Designing an antibody Fv against a Bacillaceae DUF2533 protein

The surface this antibody covers on its target, a DUF2533 domain-containing protein from Bacillaceae, is made of helices and an adjoining loop, with hydrophobic side chains lying among acidic and basic ones.

Target sequence: MSVHKGISDQLRQKNREISLFIQLDKEREAAITAAVDRCEANEPFTTDRINELASQINELAKQGSIPTRTYVTNAMIEEYVQKRR

Starting design: VH: QVQLVQSGAEVKKPGSSVKVSCKASGGNIIDYAYSWVRQAPGQGLEYLGEVVLFLNTTNYNKKFKGRVTITADKSTSTAYMELSSLRSEDTAVYYCARGNFAYGGGGYGLDYWGQGTMVTVSS VL: DVVMTQSPLSLPVTLGQPASISCRSSQSVRRLFEPAELNWFQQRPGQSPRRLIYKGSTLDSGVPDRFSGSGSGTDFTLKISRVEAEDVGVYYCMQSFQLPLTFGQGTKLEIK

Predicted complex (target, then binder):
């Protein structure tokens, strides 16, 4: 009884954490794409949204095997765009 | 300490099926994917598919479409791989391996492996 | 599917000398600004594979520091600084960036 109930609660908690990570990481990838696109178009951009999402992901990662994400600077975006030219 | 213990060797006839078990012990099983990888004698490693317990999902290598079924029993911490319509070229050692979290088709690692199960298909 | 190509397929090495194994992927196996999802395995004769390296260059627990991994999004190298007798076996790279997981063909390391 207690073992089965504990396993079910752990599965629900893990599922919520993984689902949140998947959503945050999709949003982070989209924010990176948006910053790259703006930089290619010579428009102003920031990495604030990228790094807020990475921060939330890294907080989740403290609790388990969820992967961490690297913080991204404007210089990293600019360097990436320049290398593709 | 994590251990993956597989069922014993099998000898099968062409056209039949085989079901291999992989029991996980040591640690929290709900955080992981359980992947199946095979190795024909003297050959390399080939991924068959996986079950991801916390997402309640399975993924299969398209090469084995329709022939591989992967399941798991959470209460016994056991994953299963069933391969149907066996052919002589399915003769191989079948491994289960544990992966870390899977996301969008990546990120596993396969950090612990079972001892392998020899499946021999001969007429 | 991502094709992983290893070279050499056979690598005879003198005991105590360095060894280097190359692995190339048919497409990038990294998310932008993240480490590559590239793994190296050792399979000793008669044994299951053992992970040596993940994320391109991170040594797994208990792996001797004479092993190292390096590379970019498509070109990867496993190095053994000084080969020992227990290093005999087959080495595989594997990408874990996307499904299906795919392995290189293997590199058989032997002592000359």

Binder residues carry the prefix HC (heavy chain) or LC (light chain), and residues without a prefix belong to the target. Numbering is sequential along each chain. All structures and binding outcomes here are predictions, with no experimental measurements behind them. Each mutant is made from the best design so far and compared with it, and its replacements are kept only where stated.

Problem: What does HC D31Y + HC Y103L + LC E34D do to the starting design?

Solution: Predicted affinity is lower. HC Y31 still touches K14 but loses the salt bridge, and HC L103 gives up the tyrosine's contacts with F21, I22 and D25. LC D34 keeps the hydrogen bonds to T70 and pairs with R28, but lies near the like-charged E29. Any of these changes could contribute.

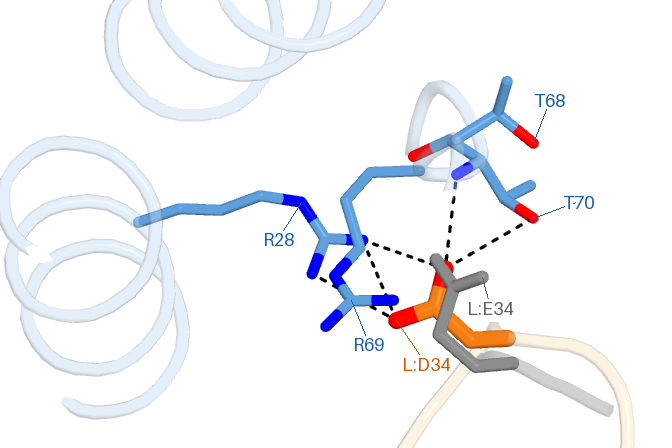
LC E34D is shown with the old side chain gray, the new one orange, and target residues R28, T68, R69 and T70 blue. The close-ups each come from a single predicted structure, whose polar contacts are dashed; the text goes by what most predictions agree on, which may be fewer bonds.

Problem: How does HC I30L + HC Y103A + LC E34I fare?

Solution: It is predicted to impair binding severely. The complex cannot be modelled reliably, so the new contacts are unknown. Plausibly, alanine cannot cover F21 and I22 as HC Y103 does, and isoleucine cannot supply the hydrogen bonds that LC E34 makes to T70.

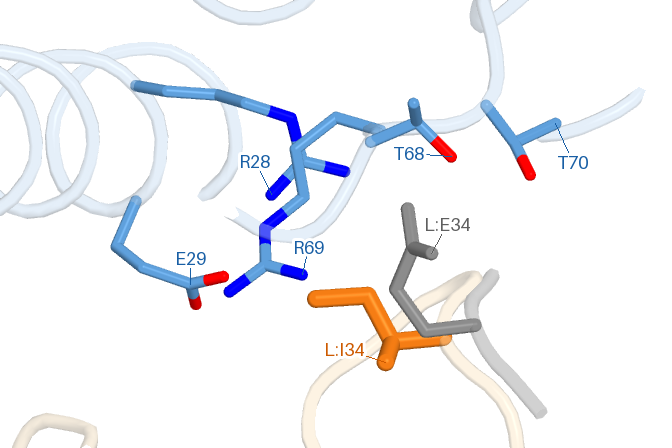
LC E34I is shown with target residues R28, E29, R69 and T70.

Problem: What follows from HC F54L + HC G105Y + HC G106S?

Solution: Predicted affinity is higher, and all three replacements are kept. In CDR-H3, HC Y105 lies against F21, I22 and D25, where glycine makes no lasting contact. In CDR-H2, HC L54 retains K14 and I18 and adds L11, which HC K74 releases. HC S106 has no stable partner. Fuller coverage of the helix probably helps, though no replacement can be credited alone.

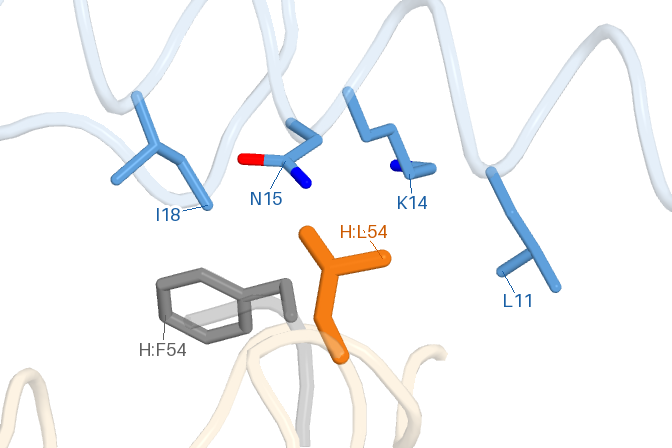
HC F54L is shown with target residues L11, K14, N15 and I18.

Problem: What is the effect of HC I30V + HC Y105R + LC L32W?

Solution: This mutant is predicted to diminish binding. HC R105 forms salt bridges with D25 and E29 but leaves I22, and HC V30 loses K14. LC W32 reaches I32 and V36 as well as Y80. The added contacts apparently do not repay what is lost.

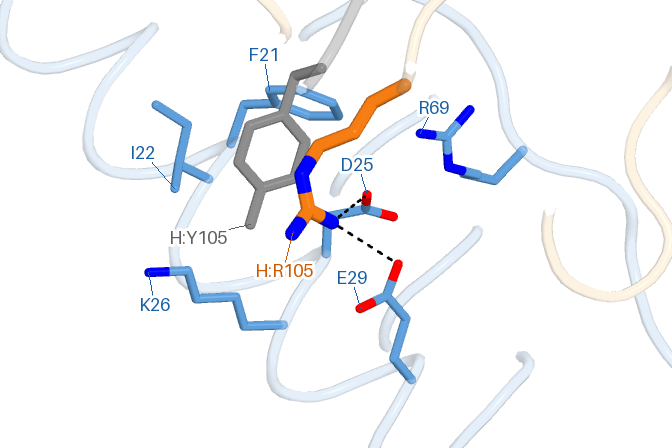
HC Y105R is shown with target residues F21, I22, D25, K26, E29 and R69.

Problem: How does HC L55D + LC R31A + LC E34R compare?

Solution: Predicted affinity is much lower. In CDR-L1, LC A31 loses the salt bridge to D25. LC R34 forfeits the bridge to R28 and the hydrogen bonds to T70, and sets a positive charge beside R69. The backbone bond from LC F33 to T70 also goes. HC D55, like the leucine, only grazes N15, so the light chain is the likelier cause.

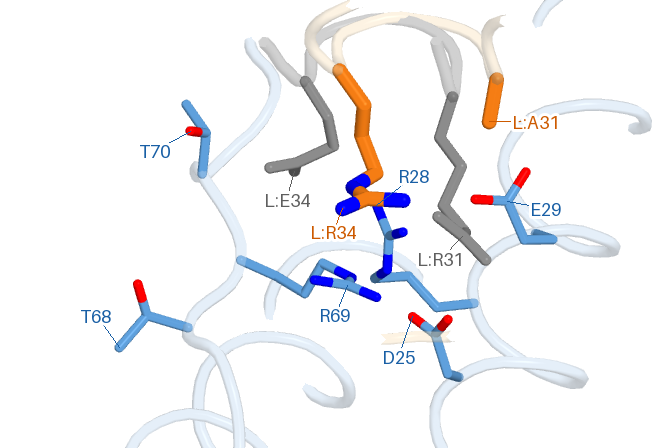
LC E34R + LC R31A is shown with target residues D25, R28, E29, R69 and T70.

Problem: What happens with HC L54F + HC F101Y + HC Y105F?

Solution: The combination is predicted to be damaging. HC F54 loses L11, and HC F105 no longer settles against the target. HC Y101 merely brushes S65, whereas phenylalanine meets I18, F21, I66 and P67. Even conservative replacements, taken together, seem able to loosen a hydrophobic patch.

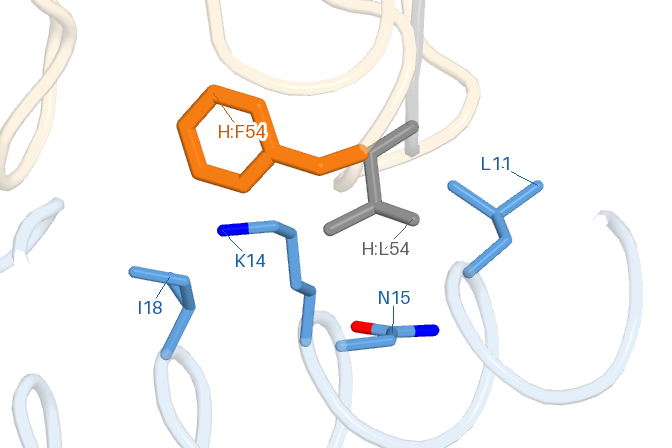
HC L54F is shown with target residues L11, K14, N15 and I18.

Problem: What comes of HC A102L + HC G104L + LC E37A?

Solution: It is predicted to boost binding and becomes the best design so far. Unlike alanine, HC L102 reaches F21, I66 and P67, a nonpolar surface suited to leucine. The other two positions make no lasting contact before or after. Nearby, the HC Y105 backbone bonds to R69 and HC S106 meets P67. HC L102 is the likeliest contributor, although this mutant does not isolate it.

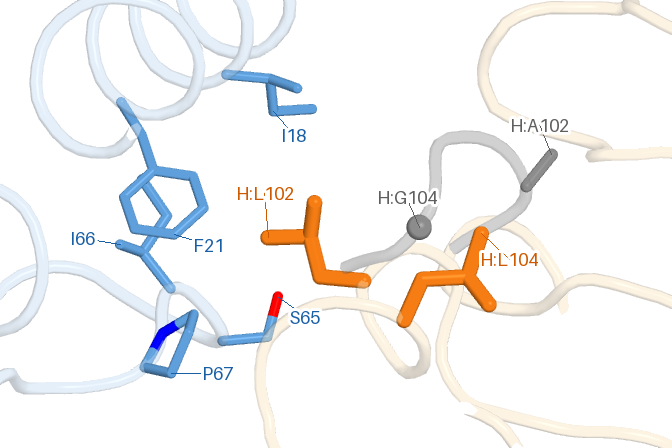
HC A102L + HC G104L is shown with target residues I18, F21, I66 and P67, the old binder laid onto the new pose.

Problem: What does HC L102E do alone?

Solution: Predicted affinity is lower. Glutamate keeps P67 but loses F21 and I66. Since nothing else is replaced, this suggests that the site prefers a hydrophobic side chain to a carboxylate, which is costly to take out of water.

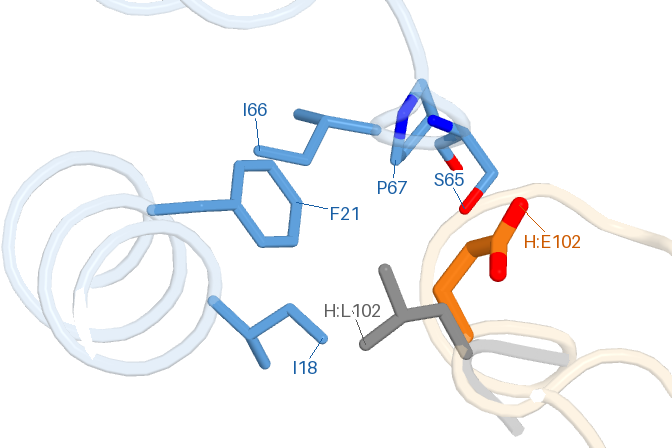
HC L102E is shown with target residues I18, F21, I66 and P67.

Problem: And HC F101I alone?

Solution: This replacement is predicted to be advantageous and is carried forward. Isoleucine stays against I18 and drops the contact with S65, while HC L54 trades I18 for L11. The contacts do not explain the gain, though a smaller, branched side chain may fit more easily beside HC L102.

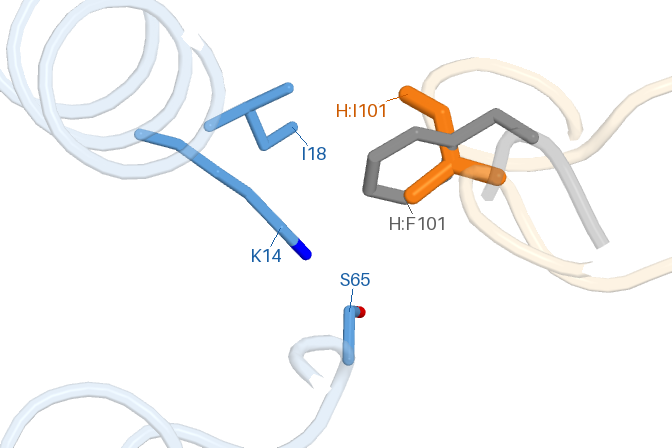
HC F101I is shown with target residues K14, I18 and S65.

Problem: How does the design respond to HC L102A + HC Y105F + HC S106G?

Solution: Its predicted affinity is far lower. HC A102 holds only P67, giving up I18, F21 and I66, and HC G106 loses the serine's contact with P67. HC F105 preserves the tyrosine's contacts, which points to the two shortened side chains as the probable cause.

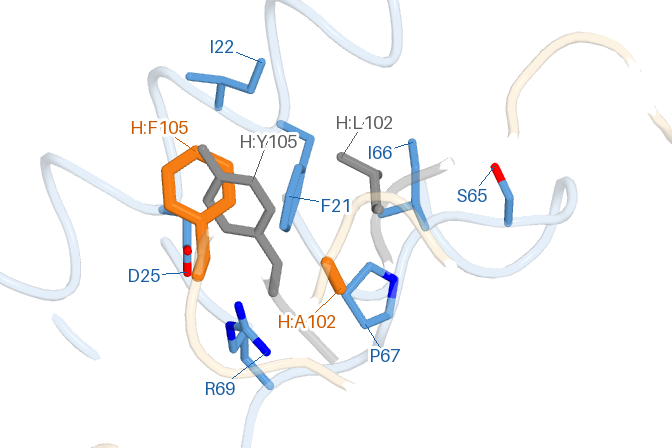
HC Y105F + HC L102A is shown with target residues F21, I22, I66, P67 and R69.

Problem: What results from HC L55F + HC I101T + LC E34K?

Solution: It is predicted to diminish binding sharply. HC F55 makes fuller contact with N15 and I18, and HC T101 still meets I18. LC K34 pairs with D25 and E29, but loses the hydrogen bonds to T70 and sits near the positive R69, while LC R31 loses its bridge to D25. The new salt bridges appear to be a poor substitute for the old network.

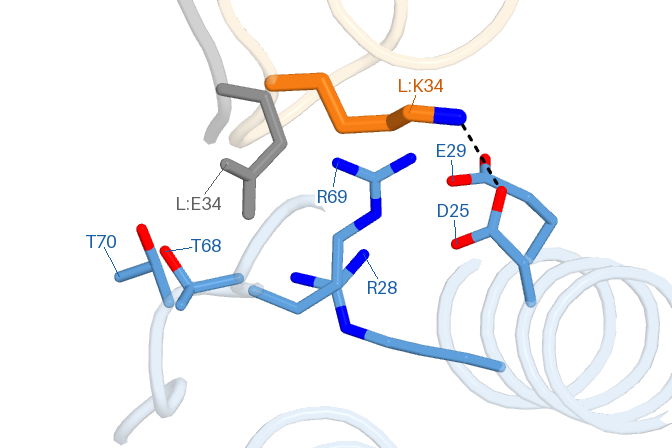
LC E34K is shown with target residues D25, R28, E29, R69 and T70.

Problem: Where does HC I101L + HC Y105R + HC S106Y lead?

Solution: The mutant is predicted to be highly damaging. HC Y106 spreads across F21, D25, P67 and R69 and hydrogen bonds to D25. However, HC R105 disengages, HC L101 scarcely reaches I18, and LC E34 loses part of its bonding to T70. The new tyrosine may crowd its neighbour off the helix.

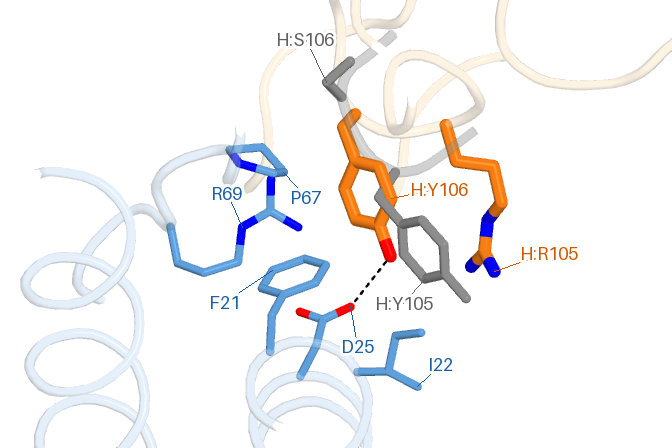
HC S106Y + HC Y105R is shown with target residues F21, I22, D25, P67 and R69.

Problem: What about HC I101Q + LC R31G + LC F33H?

Solution: Predicted affinity is much lower, and the binder sits differently on the target. HC Q101 meets T70 instead of I18. LC G31 loses D25 and E29, and LC H33 abandons the hydrophobic cluster of I32, V72, M76, I77 and Y80. With the whole binder shifted, individual effects are hard to separate.

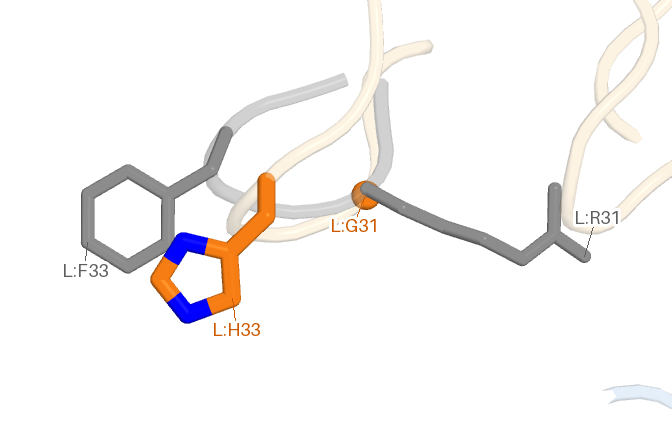
LC F33H + LC R31G is shown with the old binder laid onto the new pose and no target residue close enough to draw.

Problem: What does LC F33A do by itself?

Solution: It is predicted to impair binding greatly, and no reliable bound arrangement emerges. The phenylalanine nestles among I32, V72, M76, I77 and Y80, with its backbone bonded to T70. A methyl group cannot fill that space, so the ring probably serves as an anchor.

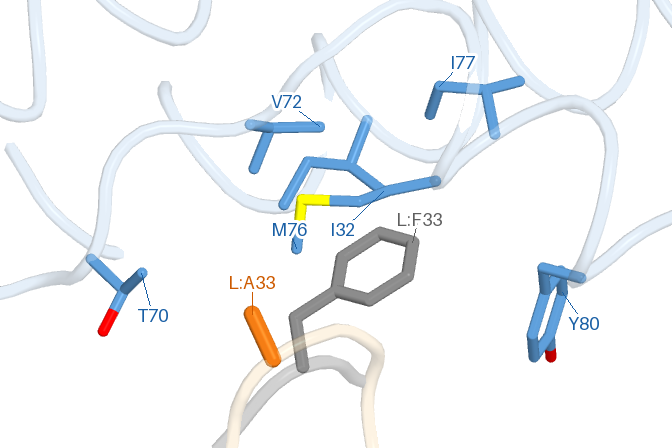
LC F33A is shown with target residues I32, T70, V72, M76, I77 and Y80.

Problem: How does HC I30V + HC Y103H + HC L104Q turn out?

Solution: Predicted affinity is lower. HC V30 makes firmer contact with L11, and neither CDR-H3 position engages the target steadily before or after. The contacts leave this unexplained, though the two replaced CDR-H3 residues might support the loop's shape.

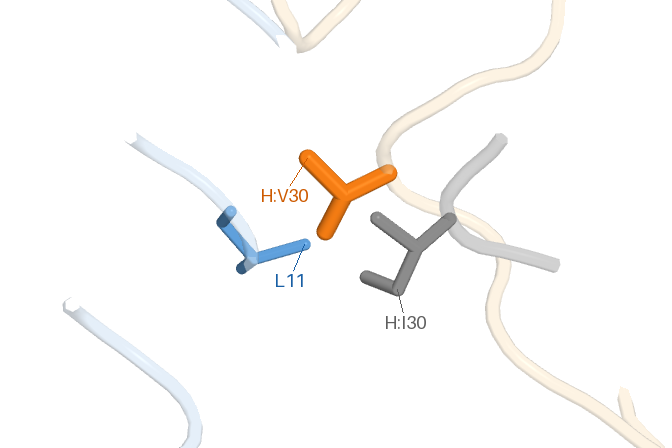
HC I30V is shown with target residue L11.

Problem: What changes with HC I30L + HC Y105M + LC F33M?

Solution: This set is predicted to be very damaging. LC M33 touches the same cluster as phenylalanine but loses the backbone bond to T70. HC M105 keeps F21 and the bond to R69 but loses I22, while HC L30 rests against L11. Flexible methionines may be poor stand-ins for rigid rings.

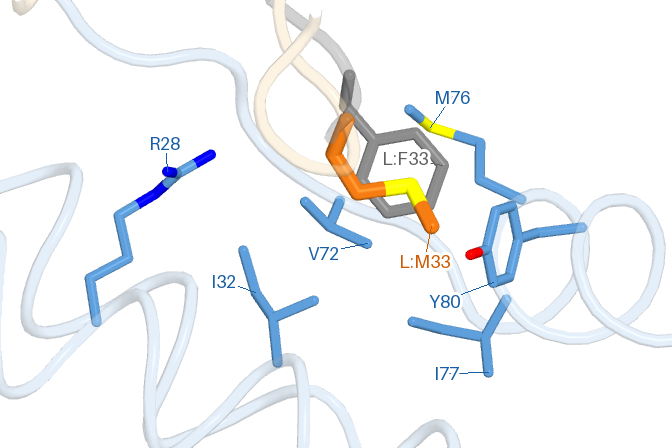
LC F33M is shown with target residues R28, I32, V72, M76, I77 and Y80.

Problem: What is the effect of HC Y105K?

Solution: It is predicted to diminish binding. Lysine finds no steady partner, so the contacts with F21 and I22 and the backbone bond to R69 disappear. Although the acidic D25 is close, this site seems to suit tyrosine better than a flexible positive side chain.

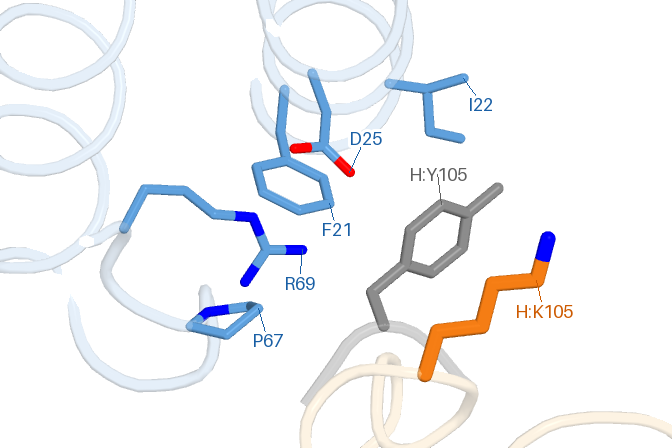
HC Y105K is shown with target residues F21, I22, D25, P67 and R69.

The best design overall carries HC F54L + HC F101I + HC A102L + HC G104L + HC G105Y + HC G106S + LC E37A. Its predicted affinity is far higher than that of the starting design, and its interface is modelled with confidence.

Final design: VH: QVQLVQSGAEVKKPGSSVKVSCKASGGNIIDYAYSWVRQAPGQGLEYLGEVVLLLNTTNYNKKFKGRVTITADKSTSTAYMELSSLRSEDTAVYYCARGNILYLYSGYGLDYWGQGTMVTVSS VL: DVVMTQSPLSLPVTLGQPASISCRSSQSVRRLFEPAALNWFQQRPGQSPRRLIYKGSTLDSGVPDRFSGSGSGTDFTLKISRVEAEDVGVYYCMQSFQLPLTFGQGTKLEIK

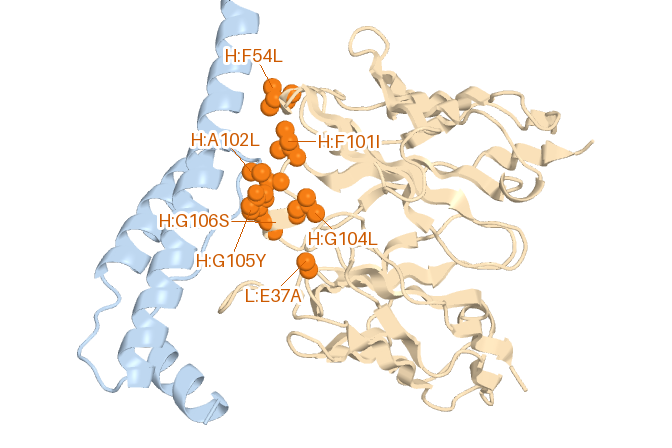
The whole final complex is shown with the target pale blue, the binder pale orange, and side chains that differ from the start as orange spheres.

In CDR-L1, the predictions favor phenylalanine at LC 33, filling the cluster of I32, V72, M76, I77 and Y80, with LC L32 alongside on I32 and Y80. They also favor glutamate at LC 34 for hydrogen bonds to T70 and arginine at LC 31 for a salt bridge to D25, although the evidence for these neighbours comes only from combined replacements.

On the heavy chain, they favor hydrophobic coverage: isoleucine at HC 101 against I18, leucine at HC 102 spanning I18, F21, I66 and P67, and tyrosine at HC 105 over F21 and I22. Single replacements support each of these choices. Less directly supported are serine at HC 106 beside P67, leucine at HC 54 against L11 and K14, and aspartate at HC 31 paired with K14.

The predictions argue against removing the phenyl ring at LC 33, shrinking HC 102 or making it acidic, and placing a positive charge at HC 105 or LC 34. Mutants that gain salt bridges while giving up hydrophobic contact or the hydrogen bonds to T70 have lower predicted affinity, so those interactions are the ones to preserve first.